# Mutating an antibody Fv against a nematode ELP3-like domain

The surface covered by the starting antibody spans helical stretches of the target and the loop between them. It mixes acidic and basic side chains with aliphatic and aromatic ones. The target is an ELP3-like N-terminal domain-containing protein from Nematoda, and the sequence used may represent a single domain of it.

Target sequence: MGKKIADNQQTKEELMAITVAEIVSHLIIAHKEKRDVNLNKLRGSISSKYGLTSQPKLTDIIAAVPTDYKDVLLPKLKAKP

Starting design: VH: QVQLVQSGAELKKPGSSVKVSCKASGYTFTLYDINWVKQAPGQGLEWIGRIFPRRDTTHYNQDFKDKATLTVDKSTNTAYMELSSLRSEDTAVYYCARDEFGEYLDWGQGTLVTVSS VL: DIQMTQSPSTLSASVGDRVTITCKASENIGDDLSWYQQKPGKAPKLLIYGADKLQTGVPSRFSGSGSGTDFTLTISSLQPDDFATYYCGQDYSKPITFGQGTKVEVK

A model of the two together, with the target as the first chain:
């Protein structure tokens, strides 16, 4: 009984981490393909694919950007109209 | 370089089934949906459905829910569409496409399925 | 379902002409509109995404505009390579739907 409860909590945290990693992967790939990506649409779409009811925070996405891509992706992630 | 290579043309009799393949290369297969689109002779484009390879989750156009079955083989980076109970109205070119949130970035070359007696 | 209506269905034009194709959605789809070019016997090719963003490798004579329900594809100076059929498509809501197509043919 307790292991199933702990497993459910771990699965939710794992799905959030996967969601962040996939969002970052999409941003890197779009950059390489010289394509713009709507960040809010990306966050919503990837979260939904993993059954999450909340989206990862922008700060968590920024923290997950690999060092090699920080200079090219951070301005796009921090940009506000 | 992204490529989607589809299986060859099929000539089928009414009532039979067909399974069309779409082999993907040049990108991470599990990150993008694969969509299937029908184009009947001289007609426009009609969405059949899409599959998210990482979770095998599918969404179908209601018009194709009982006609098409979408699957993937992640070990070969290949998507499949099976059409059942073929009728003359199923004669069309069928495309697979890599999807990023409604943007069909890359398309397969198309597979002609002809259904005739 | 969101219906996408293109105008005109067929358009006769000459090289050098400015060509305008419109696409109307039956409900507000924001900017979730893409344009595709298709030549006979070939797969569609993405031209414009997000209503107005040019896909890499597409000539700059192609442009898109609009939001909400009314969208336009413009070819500023038609070239011989541009005789084709053009489709708009939306992915705002399922099912994904396309316009019926606009054939641009030689006058």
């Amino acid at each position: 009984m307790g292991k199933k409860i702990a497993d459910n909590q771990q699965t939710k945290e794992e799905l959030m981490a996967i969601t962040v990693a996939e969002i970052v992967s999409h941003l890197i790939i779009a950059h390489k393909e010289k394509r713009d990506v709507n960040l809010n649409k990306l966050r919503g779409s990837i979260s939904s694919k993993y059954g999450l009811t909340s989206q990862p925070k922008l700060t968590d996405i920024i923290a997950a950007v690999p060092t090699d891509y920080k200079d090219v992706l951070l301005p796009k992630l921090k940009a506000k109209p | 370089q992204v490529q989607l290579v589809q299986s060859g043309a099929e000539l089928k009799k009414p009532g039979s089934s067909v399974k069309v393949s779409c082999k993907a290369s040049g990108y991470t297969f599990t990150l993008y949906d694969i969509n299937w689109v029908k184009q009947a002779p001289g007609q426009g484009l009609e969405w059949i459905g899409r599959i998210f390879p990482r979770r095998d989750t599918t969404h179908y156009n209601q018009d194709f829910k009982d006609k098409a079955t979408l699957t993937v083989d992640k070990s070969t980076n290949t998507a499949y569409m099976e059409l059942s109970s073929l009728r003359s109205e199923d004669t069309a070119v069928y495309y697979c496409a890599r999807d990023e949130f409604g943007e069909y970035l890359d398309w397969g070359q198309g597979t002609l399925v002809t259904v005739s007696s | 379902d969101i219906q996408m209506t293109q105008s005109p269905s067929t358009l006769s034009a000459s090289v050098g002409d400015r060509v305008t194709i419109t696409c109307k959605a039956s409900e507000n789809i924001g900017d979730d509109l893409s344009w595709y070019q298709q030549k006979p016997g070939k797969a569609p090719k993405l031209l414009i995404y997000g209503a107005d963003k040019l896909q890499t490798g597409v000539p700059s004579r192609f442009s898109g505009s609009g939001s909400g329900t009314d969208f336009t594809l413009t070819i500023s100076s038609l070239q011989p390579d541009d005789f084709a059929t053009y489709y708009c498509g939306q992915d705002y809501s399922k099912p994904i739907t396309f316009g019926q197509g606009t054939k641009v043919e030689v006058k």

All structures and outcomes described here are computed, from predicted complexes evaluated at their interface, and none is measured. Each trial makes one mutation in the working design, the best design up to that point. Antibody residues are labelled VH or VL, and residues without a chain label belong to the target. Numbering runs sequentially along each chain.

## 1. VH Glu100→Gln

VH Glu100→Gln is predicted to be damaging. In CDR-H3, the glutamate hydrogen bonds to His26 and forms a salt bridge with Arg35 in the target's loop. With glutamine, the model finds no reliable placement for the antibody. The amide keeps much of glutamate's shape and can still hydrogen bond, so the missing negative charge is the likely cause. The starting design remains the working design.

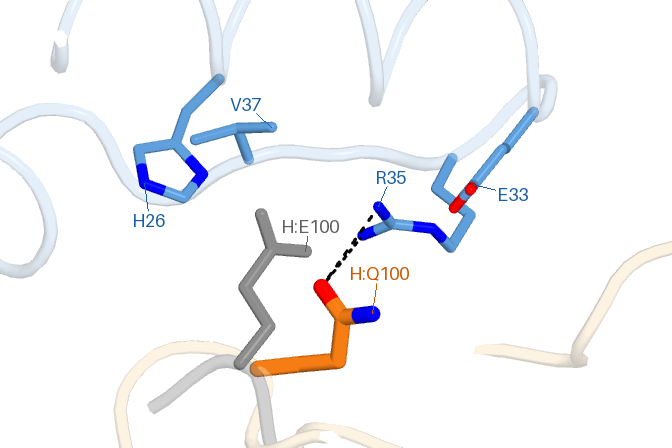
VH Glu100→Gln near target His26, Glu33, Arg35 and Val37, with the old side chain in gray, the new one in orange and target residues in blue. Throughout, dashed lines are the polar contacts of just the one model drawn; the text goes by what most predictions agree on, which may be fewer bonds.

## 2. VH Leu31→Tyr

With VH Leu31→Tyr, the design ranks lower. This CDR-H1 leucine rests against Glu22 and Ser25 on a target helix and makes a backbone hydrogen bond to His26. The tyrosine variant yields no dependable complex. A long, rigid ring may fit poorly where the branched leucine lies close to the helix, and leucine is retained.

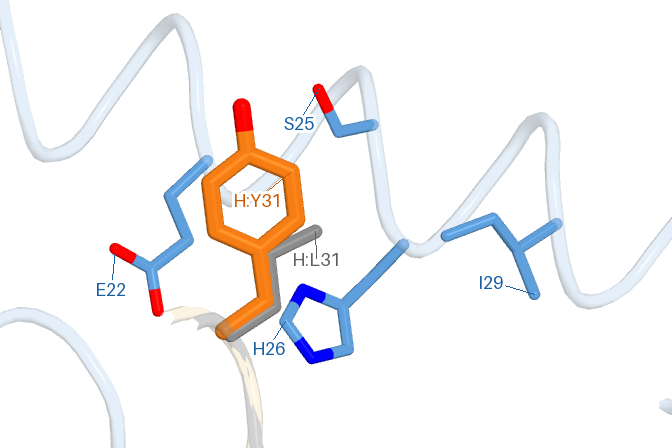
VH Leu31→Tyr beside target Glu22, Ser25, His26 and Ile29.

## 3. VH Arg54→His

Predicted binding is weaker after VH Arg54→His. The arginine extends from CDR-H2 to form a salt bridge with Glu22, whereas the variant's binding geometry is uncertain. Histidine is shorter and mostly uncharged at neutral pH, so it probably cannot sustain that pairing. The mutation is discarded.

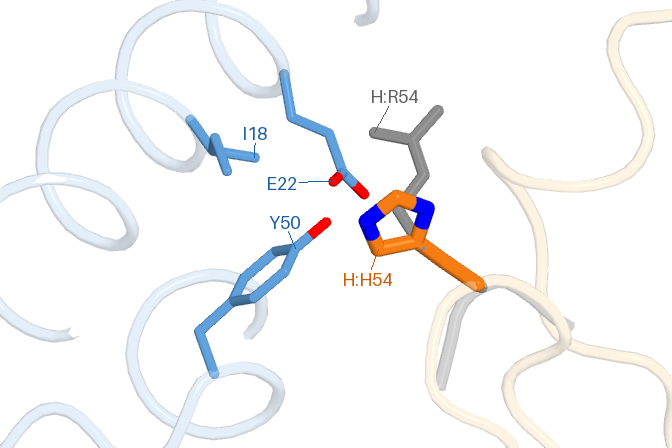
VH Arg54→His with target Ile18, Glu22 and Tyr50.

## 4. VH Leu31→His

VH Leu31→His makes the antibody less likely to bind, by the model. Leucine's fit against Glu22 and Ser25 gives way to a complex that cannot be modelled with confidence. Since histidine is smaller than tyrosine, size alone is an unlikely explanation. Both are flat rings bearing polar atoms, which suggests that this site prefers an aliphatic side chain. Leucine stays.

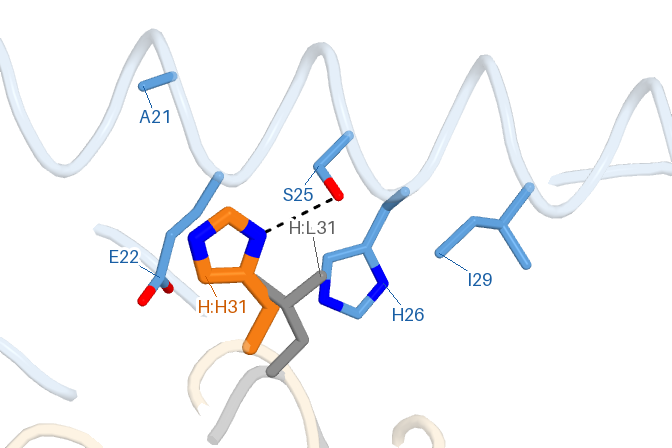
VH Leu31→His alongside target Ala21, Glu22, Ser25, His26 and Ile29.

## 5. VH Arg55→His

Predicted affinity is lower for VH Arg55→His. This CDR-H2 arginine hydrogen bonds to the backbone of Lys49 and lies against Tyr50. No convincing arrangement emerges with histidine, which may lack the reach to touch the backbone while also covering the ring. The working design keeps its arginine.

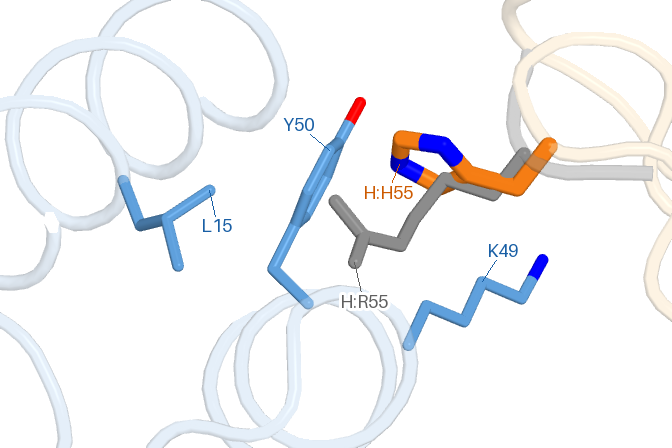
VH Arg55→His near target Leu15, Lys49 and Tyr50.

## 6. VL Thr56→His

VL Thr56→His is predicted to be tolerated, with essentially no change in rank. The CDR-L2 threonine hydrogen bonds to the target backbone at Glu33 and Lys34, while histidine simply leans against Lys34. Either those bonds contribute little or the new packing offsets their loss. With no gain, the mutation is not carried forward.

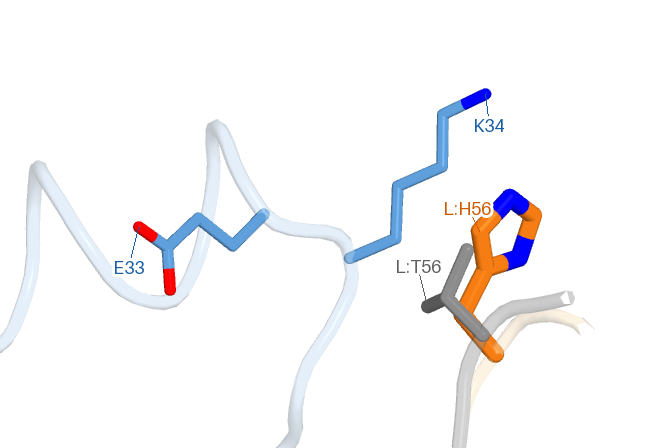
VL Thr56→His next to target Glu33 and Lys34.

## 7. VL Asp32→Tyr

The model ranks VL Asp32→Tyr lower than the working design. The aspartate, in CDR-L1, forms a salt bridge with Lys41, and its replacement leaves the complex poorly defined. Tyrosine removes the countercharge for the lysine and adds considerable bulk, and either change could be responsible. Aspartate is kept.

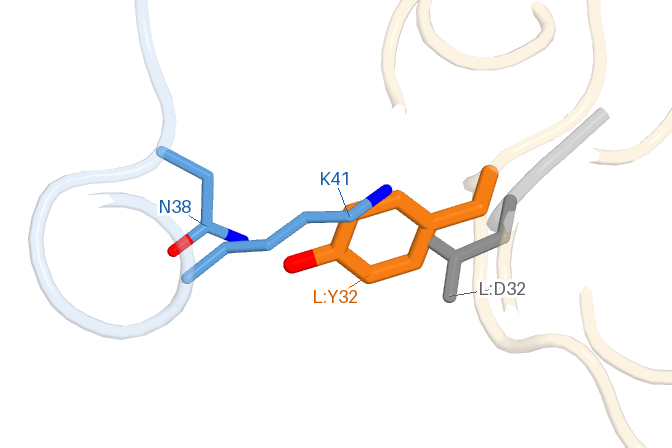
VL Asp32→Tyr, with the variant laid onto the earlier design's pose, near target Asn38 and Lys41.

## 8. VH Tyr32→Met

VH Tyr32→Met leaves predicted binding about the same. Tyrosine at this CDR-H1 position packs against His26 and Ile29, and methionine covers the same residues. A flexible hydrophobic chain can apparently stand in for the ring here. It brings no advantage, however, and the working design is unchanged.

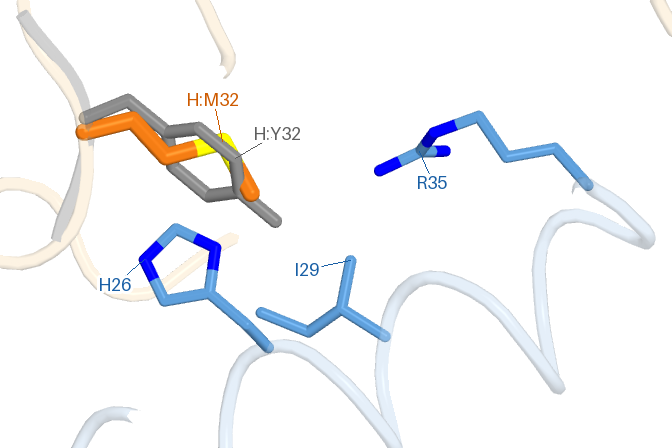
VH Tyr32→Met with target His26, Ile29 and Arg35.

## 9. VH Phe101→Val

VH Phe101→Val is predicted to be advantageous. The CDR-H3 phenylalanine lies across Lys41, Leu42 and Ser45 on a target helix. Valine still packs against Lys41 and Leu42, gives up Ser45 and gains a backbone hydrogen bond to Lys41. Elsewhere, VH Tyr32 loses touch with Ile29.

The smaller side chain may let the loop settle more comfortably against the helix while preserving a hydrophobic contact with Leu42. This variant becomes the working design.

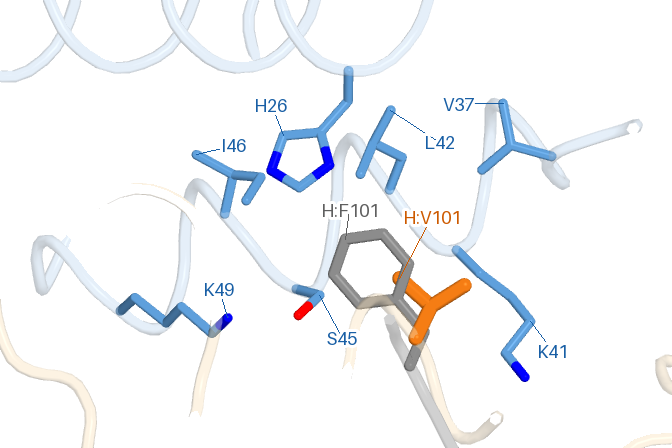
VH Phe101→Val among target His26, Val37, Lys41, Leu42, Ser45, Ile46 and Lys49.

## 10. VH Phe52→Ile

Predicted binding is much weaker with VH Phe52→Ile. In CDR-H2, the phenylalanine packs against Lys49 and Tyr50, but isoleucine reaches only Lys49. Both side chains are hydrophobic, so shape probably matters: a broad aromatic face can cover a lysine's hydrocarbon chain and meet a neighbouring ring in a way that a branched group cannot. Phenylalanine is retained.

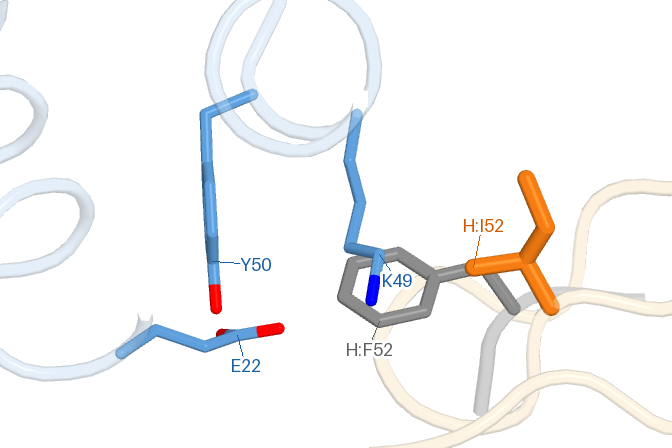
VH Phe52→Ile near target Glu22, Lys49 and Tyr50.

## 11. VH Val101→Pro

VH Val101→Pro ranks lower than the valine design. Proline maintains the packing against Lys41 and Leu42 and restores contact with Ser45, but the backbone hydrogen bond to Lys41 disappears. Its ring restricts the main chain and removes the amide hydrogen, which may keep CDR-H3 from its preferred shape. As with phenylalanine, touching Ser45 brings no evident benefit. Valine stays.

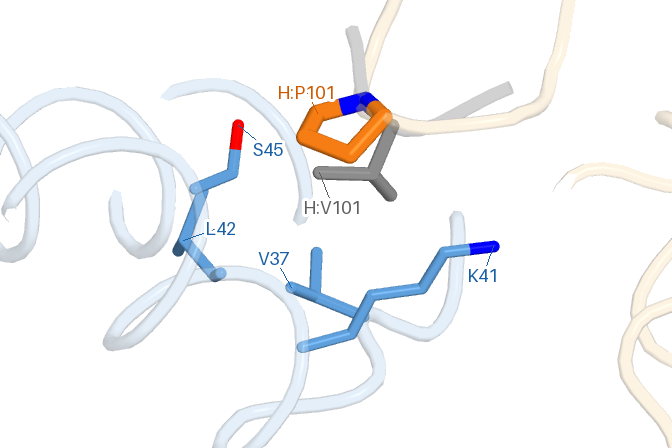
VH Val101→Pro against target Val37, Lys41, Leu42 and Ser45.

## 12. VH Arg55→Tyr

With VH Arg55→Tyr, the antibody is far less likely to bind, by the model. Arginine's hydrogen bond to the Lys49 backbone and its packing on Tyr50 are replaced by no trustworthy binding mode. Tyrosine could in principle stack on the target's ring, yet neither it nor histidine substitutes here. Arginine's flexible reach and charged, hydrogen-donating tip seem to be important, and it is kept.

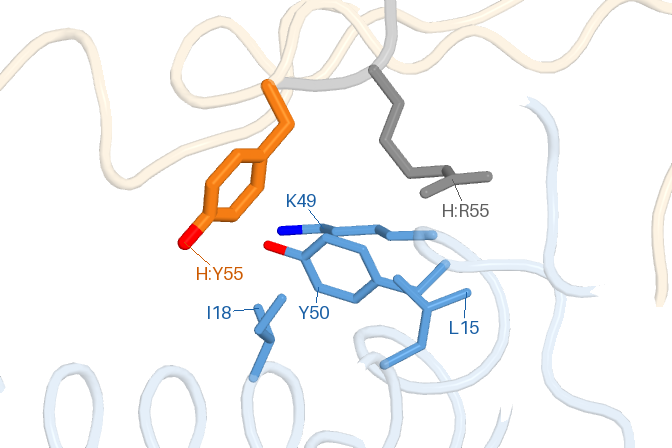
VH Arg55→Tyr with target Leu15, Ile18, Lys49 and Tyr50.

## 13. VH Thr30→Gln

The rank hardly moves for VH Thr30→Gln. This CDR-H1 threonine only grazes Glu22, and glutamine makes no persistent contact with the target, as fits a peripheral position.

Other contacts shift without net effect. VH Tyr32 regains Ile29 and hydrogen bonds to Arg35, and VH Arg54 trades packing on Tyr50 for packing on Glu22. VL Tyr49 loses its packing on Arg35, and VL Lys53 leaves Asp36. The mutation is not adopted.

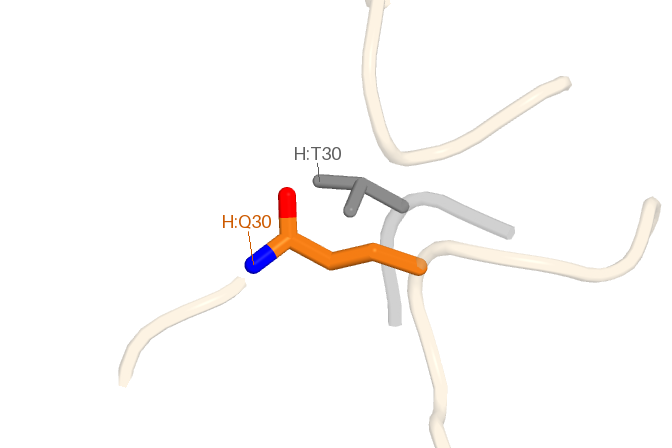
VH Thr30→Gln, with no target residue close enough to be drawn.

## 14. VH Glu100→Lys

VH Glu100→Lys is predicted to be severely damaging. In the working design, glutamate both packs against and hydrogen bonds to His26, besides pairing with Arg35. The lysine variant cannot be positioned with any certainty. Reversing the charge would turn attraction to Arg35 into repulsion, and together with the glutamine result this points to a need for an acidic side chain. Glutamate remains.

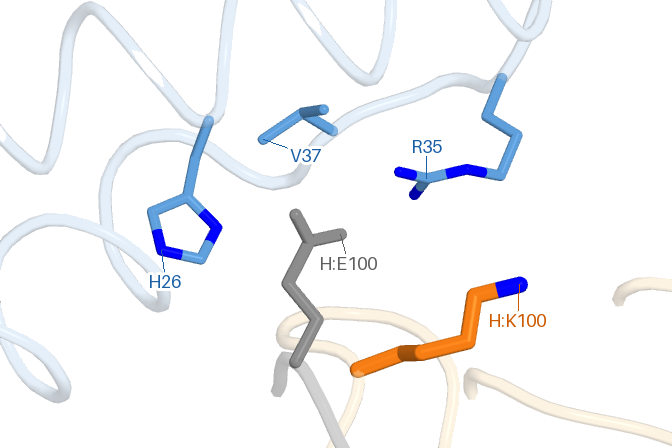
VH Glu100→Lys near target His26, Arg35 and Val37.

## 15. VL Thr56→Ile

Predicted affinity is practically unchanged by VL Thr56→Ile. Threonine, which in the working design hydrogen bonds to the Glu33 backbone, is exchanged for a nonpolar group resting on Lys34. Histidine behaves similarly, so this position appears indifferent to quite different chemistries. The working design keeps threonine.

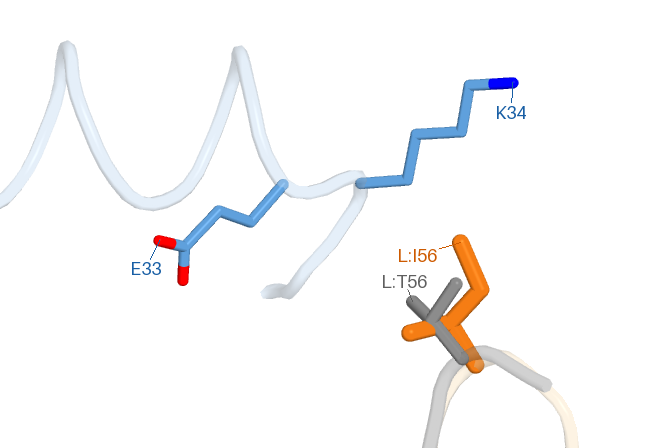
VL Thr56→Ile beside target Glu33 and Lys34.

## 16. VL Tyr49→Glu

Predicted binding is stronger with VL Tyr49→Glu. The framework tyrosine packs against Arg35 and Asp36 and hydrogen bonds to the Asp36 backbone, whereas glutamate has no lasting target contact. VH Tyr32 picks up Ile29 and a hydrogen bond to Arg35. Meanwhile, VH Arg54 parts from Tyr50, VL Lys53 from Asp36, and VL Thr56 from the Glu33 backbone.

These contacts do not readily explain the gain, since the same VH Tyr32 changes appear in trial 13 without benefit. Removing the ring may give the target's loop more room, or the added negative charge may favor Arg35 at a distance. The variant becomes the working design.

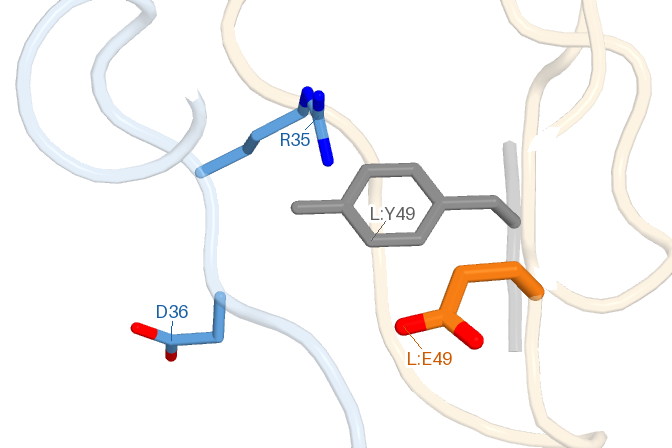
VL Tyr49→Glu near target Arg35 and Asp36.

## 17. VH Tyr32→Phe

VH Tyr32→Phe ranks higher. Phenylalanine preserves the packing against His26 and Ile29 but, lacking the hydroxyl, gives up the hydrogen bond to Arg35. VH Leu31 also loses contact with Ser25.

The gain suggests that the hydrogen bond does not repay the cost of holding a polar group at this partly hydrophobic site. Methionine also lacks the hydroxyl and is neutral in the starting design, so the ring may matter too, although the two trials use different backgrounds. The mutation is carried forward.

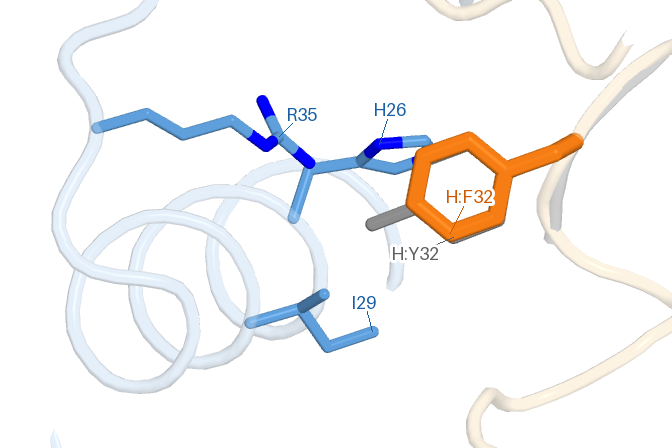
VH Tyr32→Phe with target His26, Ile29 and Arg35.

## The resulting design

The best design overall combines VH Phe101→Val, VL Tyr49→Glu and VH Tyr32→Phe. It ranks far higher than the starting design, and its interface is predicted with confidence.

Final design: VH: QVQLVQSGAELKKPGSSVKVSCKASGYTFTLFDINWVKQAPGQGLEWIGRIFPRRDTTHYNQDFKDKATLTVDKSTNTAYMELSSLRSEDTAVYYCARDEVGEYLDWGQGTLVTVSS VL: DIQMTQSPSTLSASVGDRVTITCKASENIGDDLSWYQQKPGKAPKLLIEGADKLQTGVPSRFSGSGSGTDFTLTISSLQPDDFATYYCGQDYSKPITFGQGTKVEVK

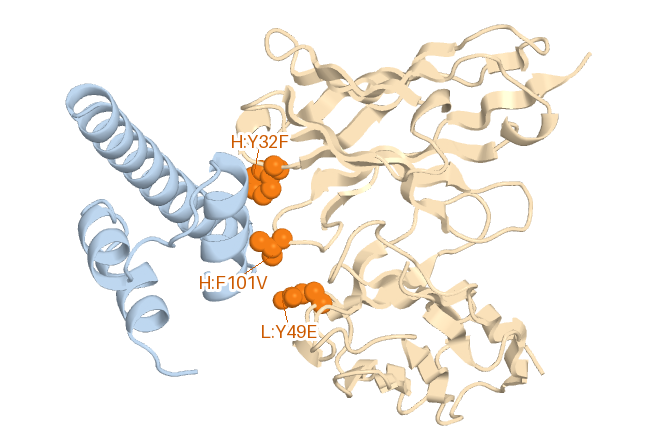
The whole final complex, with the target in pale blue, the binder in pale orange and the side chains that differ from the start as orange spheres.

In this model, VH Glu100 also packs against Val37 and Leu42, and VL Asp31 joins VL Asp32 in pairing with Lys41. VH Val101 no longer shows its backbone hydrogen bond, and VH Phe52 touches only Lys49, so those individual contacts may not fully explain the earlier preferences for these residues.

## What the target wants from a binder

The predictions favor complementary charges across this surface: glutamate at VH 100 for Arg35 and His26, aspartate at VL 32 for Lys41, and arginine at VH 54 for Glu22. They also favor arginine at VH 55, against the Lys49 backbone and Tyr50. Salt bridges from VH Asp33 to Lys49 and from VH Arg98 to Glu33 are present in both the starting and final models, although their importance is untested.

Among hydrophobic residues, the model prefers leucine at VH 31 against the helix bearing Glu22, phenylalanine at VH 32 over His26 and Ile29, phenylalanine at VH 52 along Lys49, and a compact valine at VH 101 beside Lys41 and Leu42. Glutamate is favored over tyrosine at VL 49 despite making no steady contact, while VH 30 and VL 56 accept the alternatives tried.

The predictions argue against neutralizing or reversing the charged partners, placing polar rings at VH 31 or VH 55, replacing the ring at VH 52 with isoleucine, and constraining VH 101 with proline. For this target, they favor matched charges and well-fitted side chains over simply adding contacts.